# A minibinder against 2-oxo-4-hydroxy-4-carboxy-5-ureidoimidazoline decarboxylase

The target is bacterial 2-oxo-4-hydroxy-4-carboxy-5-ureidoimidazoline decarboxylase.

Target sequence: MTTQDTSRLTLTDVNAMTREEFVAALGGIFEHAAWVAEEAHARLPLADAEALHAAMTDVVRAAPAERVLAFLNGHPELAGSEARAGTMTDDSTGEQKSAGLDSLSAAEVEEMTTLNRAYREAHGFPFILAVRGRDKETVLEELRTRTARPTPAEREEALTQITHITHQRLTRLVK

Starting binder: SERRRRIRRLVDLYLLLAGQMLEAQAEATEALREELRARGEDGEGGERIVAAAERENVRRHRAFESVFADAIQADLNQ

Predicted structure:
């Protein structure tokens, strides 16, 4: 309990960082997208962690469409090949484990694999869901439901889910 | 058999989702028509925009179908 509090950055600490320090500390919050932190640094100083998170999400939302698409495509599939190979980031690994996605039955793996592929083929980017606080049954139901939705709605939903994911990651690093 | 159960689950899931996708595509196309109408853009230019959306709907549906067809074929080949 106390170890987490002593290692977390204050906003005073963050606001004093050079760009290089800021990227080193916060560049991993957005999946494989250190450029989000690089560009958000220009918006310092900020009032609180919520403003910091908003500044970083604004960088993503303001980016050219092709950059946003590449960013979405950098995310691992839930219970996908990266999860099975153990090649995800520590954040992604912990998030999926929290929802039981590391303990799917063979039938569940087959359905997840099929639906992840169907989602990607239908929409052009992977299914993205903030999975902390959910169980694997809820995750499967979301994937079934969202696979059938129109792509513009799913692009917006993916960005919304990324907001939740990155907020959870940020609050573990910054007070 | 287990193979037969897996194929049945895939077929059932495909039928459910394909129906939902067709309904959602129809709703989205109607919303697009309404948006174009509201902006006074529902003439020949608007018709081309709607036609492009409908072609994309067909492409997405065919891609969706092929994923399930591939999964079923893989189970049949076991």
């Amino acid at each position: 309990m106390t170890t987490q509090d002593t290692s977390r950055l204050t906003l005073t600490d963050v606001n004093a960082m050079t760009r290089e320090e800021f990227v080193a500390a916060l560049g991993g919050i957005f999946e494989h997208a250190a450029w989000v932190a690089e560009e958000a640094h220009a918006r310092l100083p900020l009032a609180d962690a919520e403003a910091l998170h908003a500044a970083m999400t604004d960088v993503v939302r303001a980016a050219p469409a092709e950059r946003v698409l590449a960013f979405l495509n950098g995310h691992p599939e839930l219970a996908g090949s990266e999860a099975r190979a153990g090649t995800m980031t520590d954040d992604s690994t912990g998030e999926q484990k929290s929802a039981g996605l590391d303990s799917l039955s063979a039938a569940e793996v087959e359905e997840m694999t099929t639906l992840n592929r169907a989602y990607r083929e239908a929409h052009g980017f992977p299914f993205i869901l903030a999975v902390r606080g959910r169980d694997k049954e809820t995750v499967l139901e979301e994937l079934r439901t969202r696979t059938a939705r129109p792509t513009p709605a799913e692009r917006e939903e993916a960005l919304t889910q990324i907001t939740h994911i990155t907020h959870q990651r940020l609050t573990r690093l910054v007070k | 058999s287990e193979r037969r159960r897996r194929i049945r689950r895939l077929v059932d899931l495909y039928l459910l989702l394909a129906g939902q996708m067709l309904e959602a595509q129809a709703e989205a196309t109607e919303a697009l028509r309404e948006e174009l109408r509201a902006r006074g853009e529902d003439g020949e230019g608007g018709e081309r925009i709607v036609a492009a959306a409908e072609r994309e709907n067909v492409r997405r549906h065919r891609a969706f179908e092929s994923v399930f067809a591939d999964a079923i074929q893989a189970d049949l080949n076991q």

All structures and binding outcomes here are computed predictions, not measurements.

## The middle of the binder's two helices

The first variant combines Q to D at position 20 with V to A at position 67. Q20, on binder helix 1, grazes target R144 and A148, while V67, on helix 2, rests against target R117, A118 and E121. Swapping in the pair is predicted to leave a weaker binder, so the starting design remains the running best. No reliable pose emerges. Alanine probably gives up useful packing, though the aspartate may also contribute.

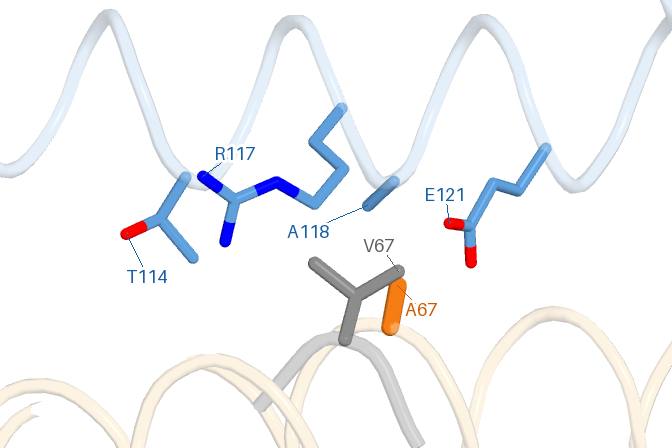
V to A at position 67, with the old side chain gray, the new one orange, and target T114, R117, A118 and E121 blue. Only one of the repeated predictions is pictured each time, with dashes for its possible hydrogen bonds; the text goes by what most predictions agree on, which may be fewer bonds.

Next come L to V at position 17 and Q to E at position 20. L17 lies against target R144, which Q20 also skims. Taken together, they appear to favor predicted binding strongly, and this variant becomes the running best. V17 meets target R144, T147 and A148, E20 brushes T145 and A148, and binder R60 gains packing against target T151. The compact valine may seat the helix better, but neither substitution can be credited alone.

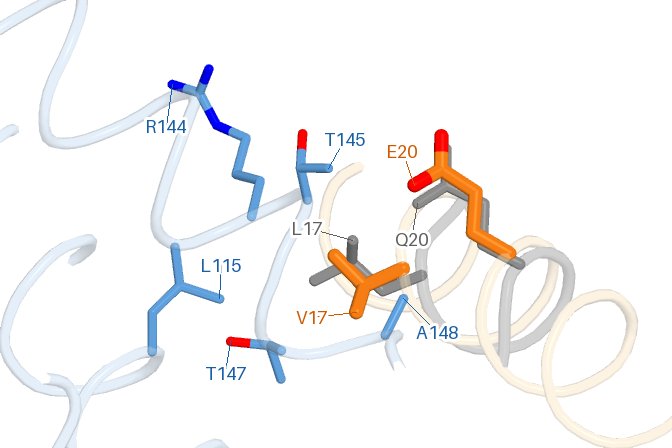
L to V at position 17 and Q to E at position 20, with target R144, T145, T147 and A148.

A to I at position 24 is paired with F to L at position 68, where the old residues contact target P150 and T114, respectively. Modeling suggests that the binder loses much of its affinity, and no dependable pose remains. Isoleucine could crowd the proline, or leucine could cover the threonine less well than the aromatic ring does.

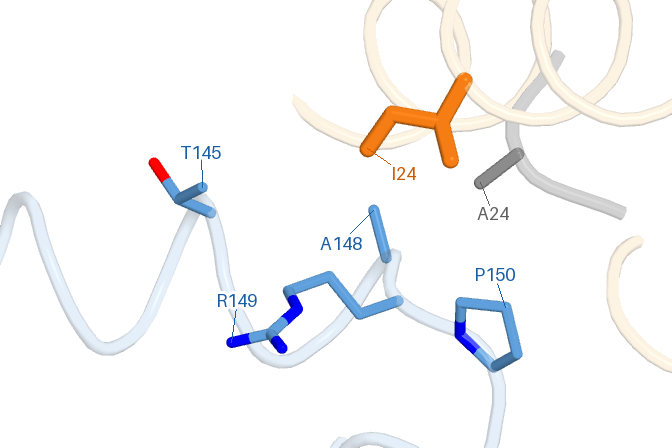
A to I at position 24, with target A148, R149 and P150.

If we introduce A to H at position 71, where alanine only just reaches target T114, we see much looser predicted binding. The histidine does pack against T114, so added contact is no guarantee of a gain. Partly burying a polar ring may cost more than the packing returns.

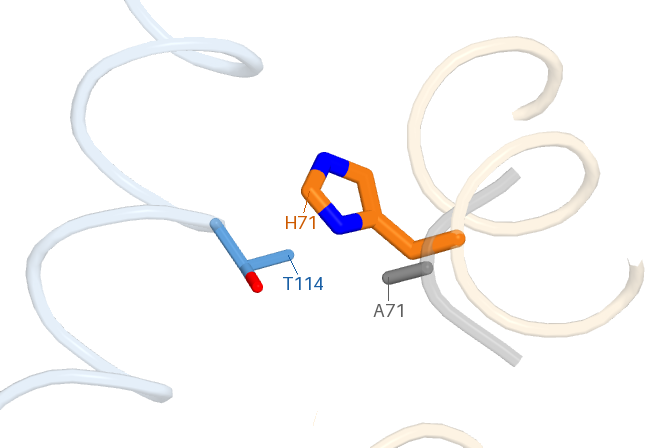
A to H at position 71, with target T114.

## Around the target's P150 loop

R to D at position 60 replaces an arginine that packs against target A122 and T151, hydrogen bonding to T151 and the A122 backbone. The swap is expected to leave a far weaker binder, with no convincing pose. Although it removes a like-charge approach to target R155, aspartate is short and cannot donate those hydrogen bonds, which likely matters more.

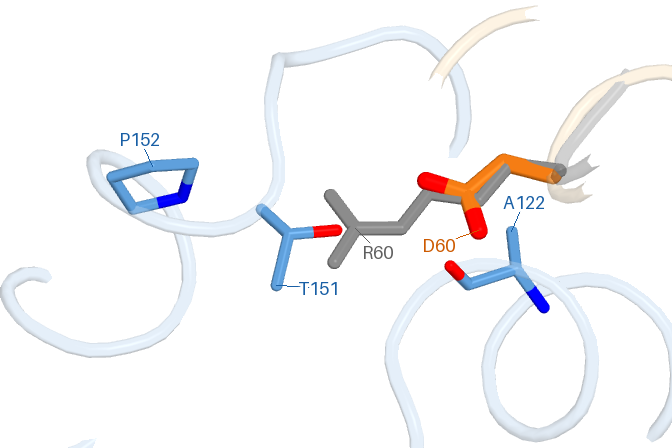
R to D at position 60, laid onto the earlier design's pose, with target A122, T151 and P152.

Q to D at position 25 alters a residue with no persistent target contact. On its own, it appears to favor computed binding greatly, and it joins the running best. D25 merely grazes target P150. Elsewhere, binder R9 gains packing against target A107, binder R59 hydrogen bonds to the backbone of target E121 and A122, and binder R60 releases target T151. The shorter side chain may let the binder settle differently, since its own contact hardly explains the gain.

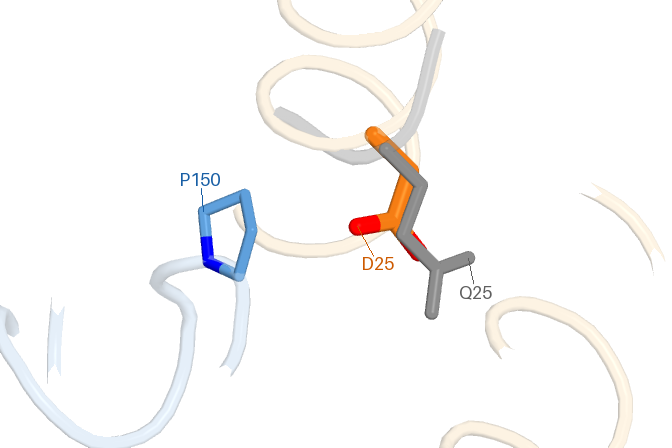
Q to D at position 25, with target P150.

With R to E at position 60, we replace an arginine that now leans on target A122 and hydrogen bonds to the R149 backbone. Modeling suggests a large loss of affinity, and the binder cannot be placed reliably. Glutamate's extra length over aspartate brings no rescue, presumably because backbone carbonyls need a donor and neither acid supplies one.

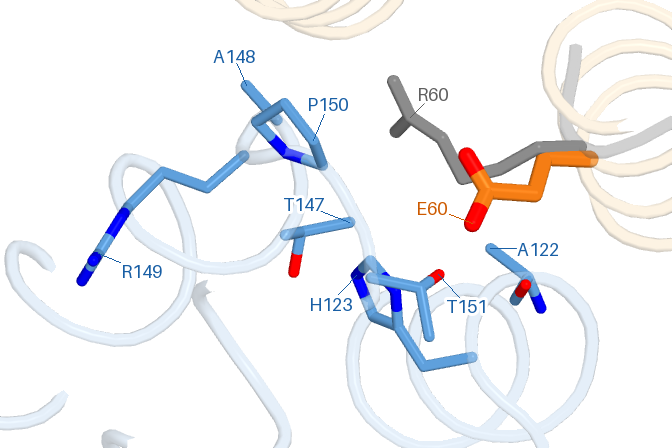
R to E at position 60, laid onto the earlier design's pose, with target A122, A148, R149 and P150.

If we make D to N at position 25, where aspartate skims target P150, predicted binding holds steady, and the running best keeps D25. Asparagine touches the proline just as lightly, and binder R60 now packs against it. Negative charge therefore seems unnecessary here, and what the two residues share may simply be that both are shorter than glutamine.

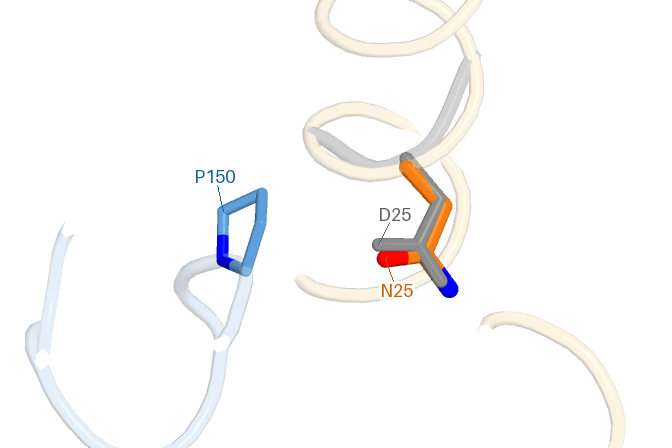
D to N at position 25, with target P150.

## Along the target's helical face

The next variant carries M to F at position 21 and D to Y at position 75. M21 sits against target A148, and D75 lies near the like charge of target E110. Swapping in both is predicted to leave a much weaker binder. Locally things look attractive: F21 contacts target T147 and A148, and Y75 packs against and hydrogen bonds to E110. However, binder V17, R59 and F64 lose their contacts with target A148, E121 and T147, respectively. Either new ring might be pushing the helices out of place.

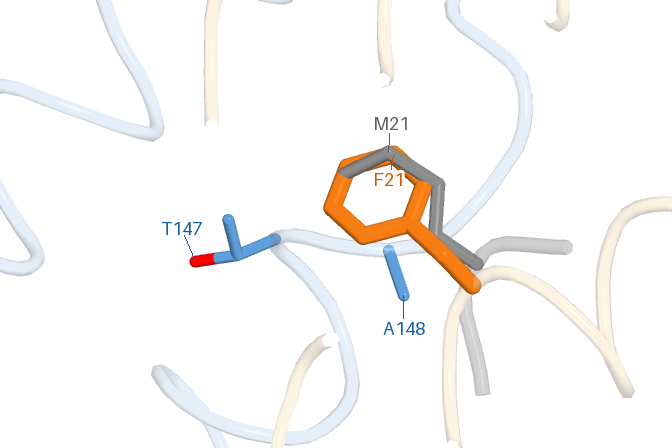
M to F at position 21, with target T147 and A148.

F to V at position 64 trims a residue that contacts target A118 and T147. Taken alone, it appears to favor modeled binding, and it is carried into the running best. V64 keeps only A118, while binder V17 loses target R144 and A148. The contacts do not explain the gain, although the ring may have been too bulky for this spot.

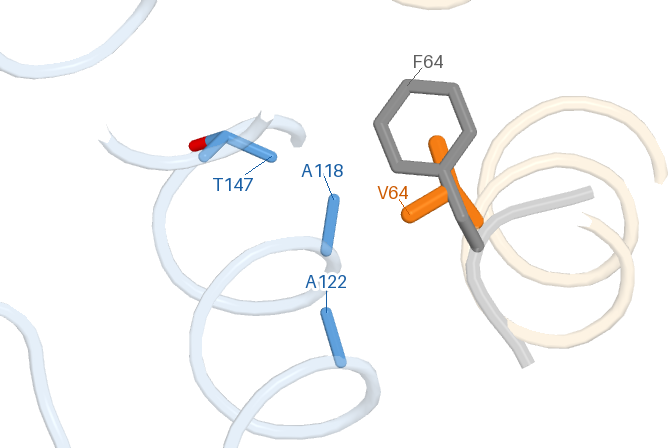
F to V at position 64, with target A118, A122 and T147.

L to M at position 10 changes a side chain lying across target E110 and T114. Modeling suggests that the binder retains its affinity, so L10 stays. Methionine keeps both partners, while binder V67 gains target T114 and binder R6 loses target E110. Hydrophobic side chains of this size seem interchangeable here.

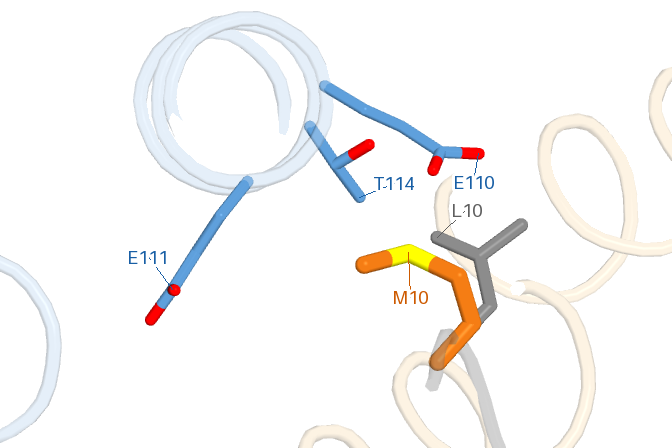
L to M at position 10, with target E110, E111 and T114.

If we instead introduce L to V at position 10, shortening that same leucine over target E110 and T114, we see steady predicted binding and no change of running best. Valine makes no lasting target contact, which suggests that packing from this position contributes little.

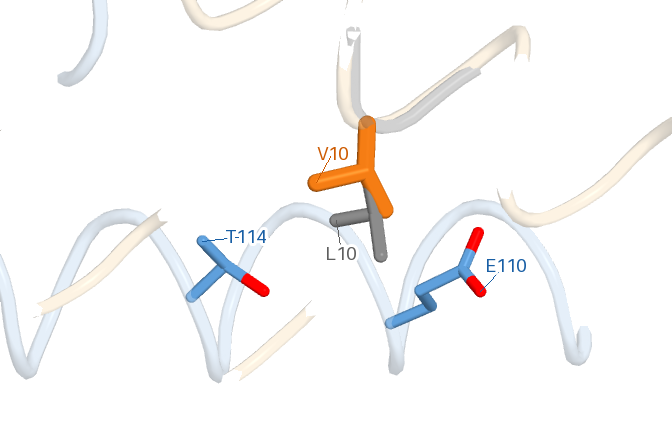
L to V at position 10, with target E110 and T114.

## The target's E121 helix end and the flanks of the site

R to W at position 59 replaces the arginine that hydrogen bonds to the backbone of target E121 and A122. The swap is expected to leave a far weaker binder, and it yields no trustworthy pose. Carbonyls near the end of a helix suit a flexible, positive donor, a role the rigid, neutral indole probably cannot fill.

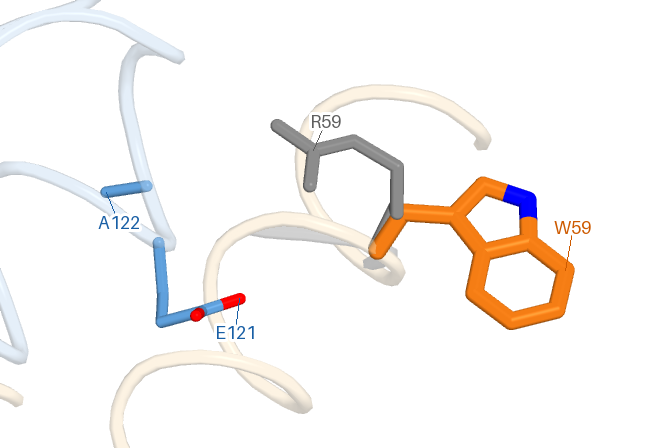
R to W at position 59, laid onto the earlier design's pose, with target E121 and A122.

D to A at position 25 comes with R to Y at position 59, changing both the light touch on target P150 and those same backbone bonds. Together they appear to disfavor predicted binding strongly, leaving the pose uncertain. Given the tryptophan result, losing the arginine could be enough, but the alanine's effect is not isolated.

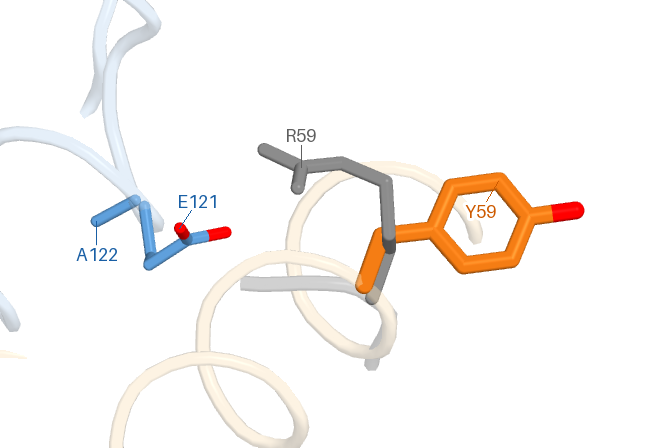
R to Y at position 59, laid onto the earlier design's pose, with target E121 and A122.

On helix 1, V to L at position 17 accompanies E to R at position 20. V17 now contacts target T147, and E20 brushes target R144, T145 and A148. Modeling suggests that affinity is retained, and the running best stands. L17 reaches target L115, R144 and T147, while R20 forms a salt bridge with target E141 and hydrogen bonds to T145. Binder L10 loses target E110. The new polar contacts may only repay the cost of ordering and desolvating an exposed arginine.

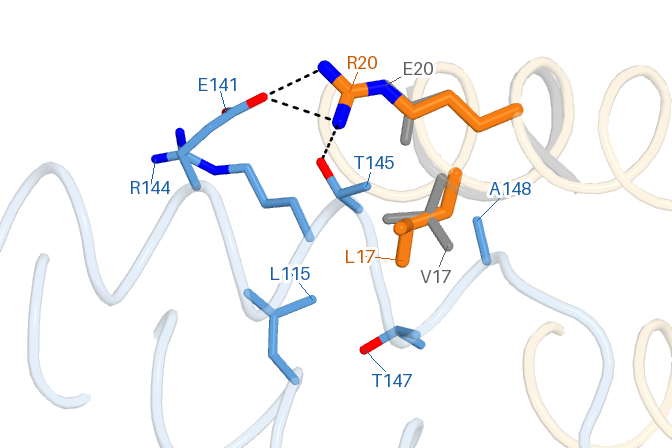
V to L at position 17 and E to R at position 20, with target L115, E141, R144, T145 and T147.

If we introduce V to R at position 67, where valine nestles among target R117, A118 and E121, we see far looser predicted binding and no settled pose. Arginine is probably too large, and it brings positive charge close to R117. The earlier variant containing alanine here is also consistent with a need for valine's fit.

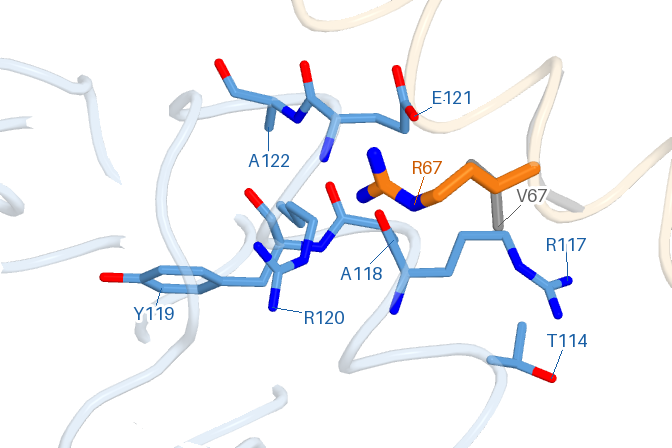
V to R at position 67, laid onto the earlier design's pose, with target R117, A118 and E121.

R to A at position 9 removes a side chain that touches target A107 and forms a salt bridge with E110. The swap is predicted to leave an equally good binder, so R9 stays. Alanine has no stable target contact, while binder V17 regains target A148. The salt bridge is probably too exposed to water to be worth much.

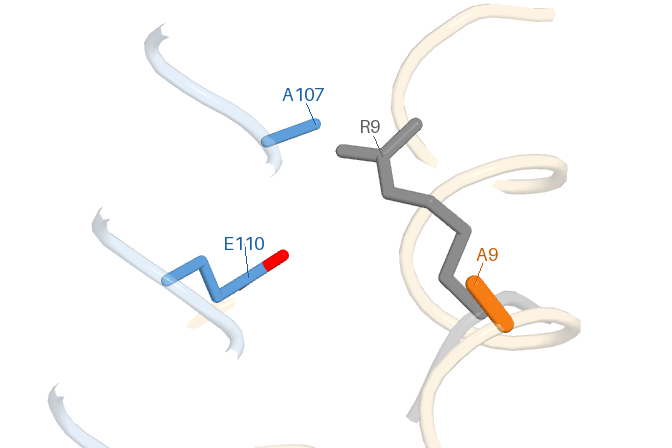
R to A at position 9, with target A107 and E110.

## The whole interface

The overall best design carries L to V at position 17, Q to E at position 20, Q to D at position 25 and F to V at position 64. It is predicted to bind far better than the start, with a confidently modeled interface.

Final binder: SERRRRIRRLVDLYLLVAGEMLEADAEATEALREELRARGEDGEGGERIVAAAERENVRRHRAVESVFADAIQADLNQ

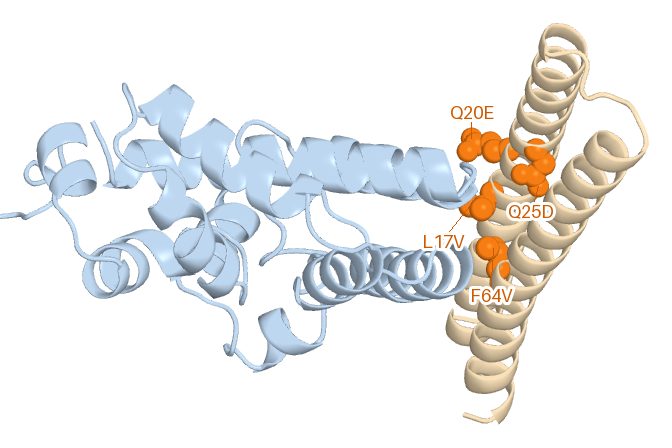
The final complex, with the target pale blue, the binder pale orange, and side chains that differ from the start as orange spheres.

The predictions favor arginines at binder positions 59 and 60, donating hydrogen bonds to the target backbone at E121 and A122 and at A148 and R149. They also favor compact hydrophobic residues at positions 64 and 67, over target A118, and a short polar residue, D or N, at position 25. Binder L13, V17, M21, A63 and F68 supply further packing, though none is tested alone. Positions 9 and 10 are tolerant, and positions 17 and 20 accept either V with E or L with R.

The predictions argue against acids at position 60, aromatics at 59, arginine at 67 and histidine at 71. The pairs D20 with A67, I24 with L68, and F21 with Y75 are also best avoided. Overall, the modeled site rewards well-placed backbone hydrogen bonds and modest side chains more than extra bulk or exposed salt bridges.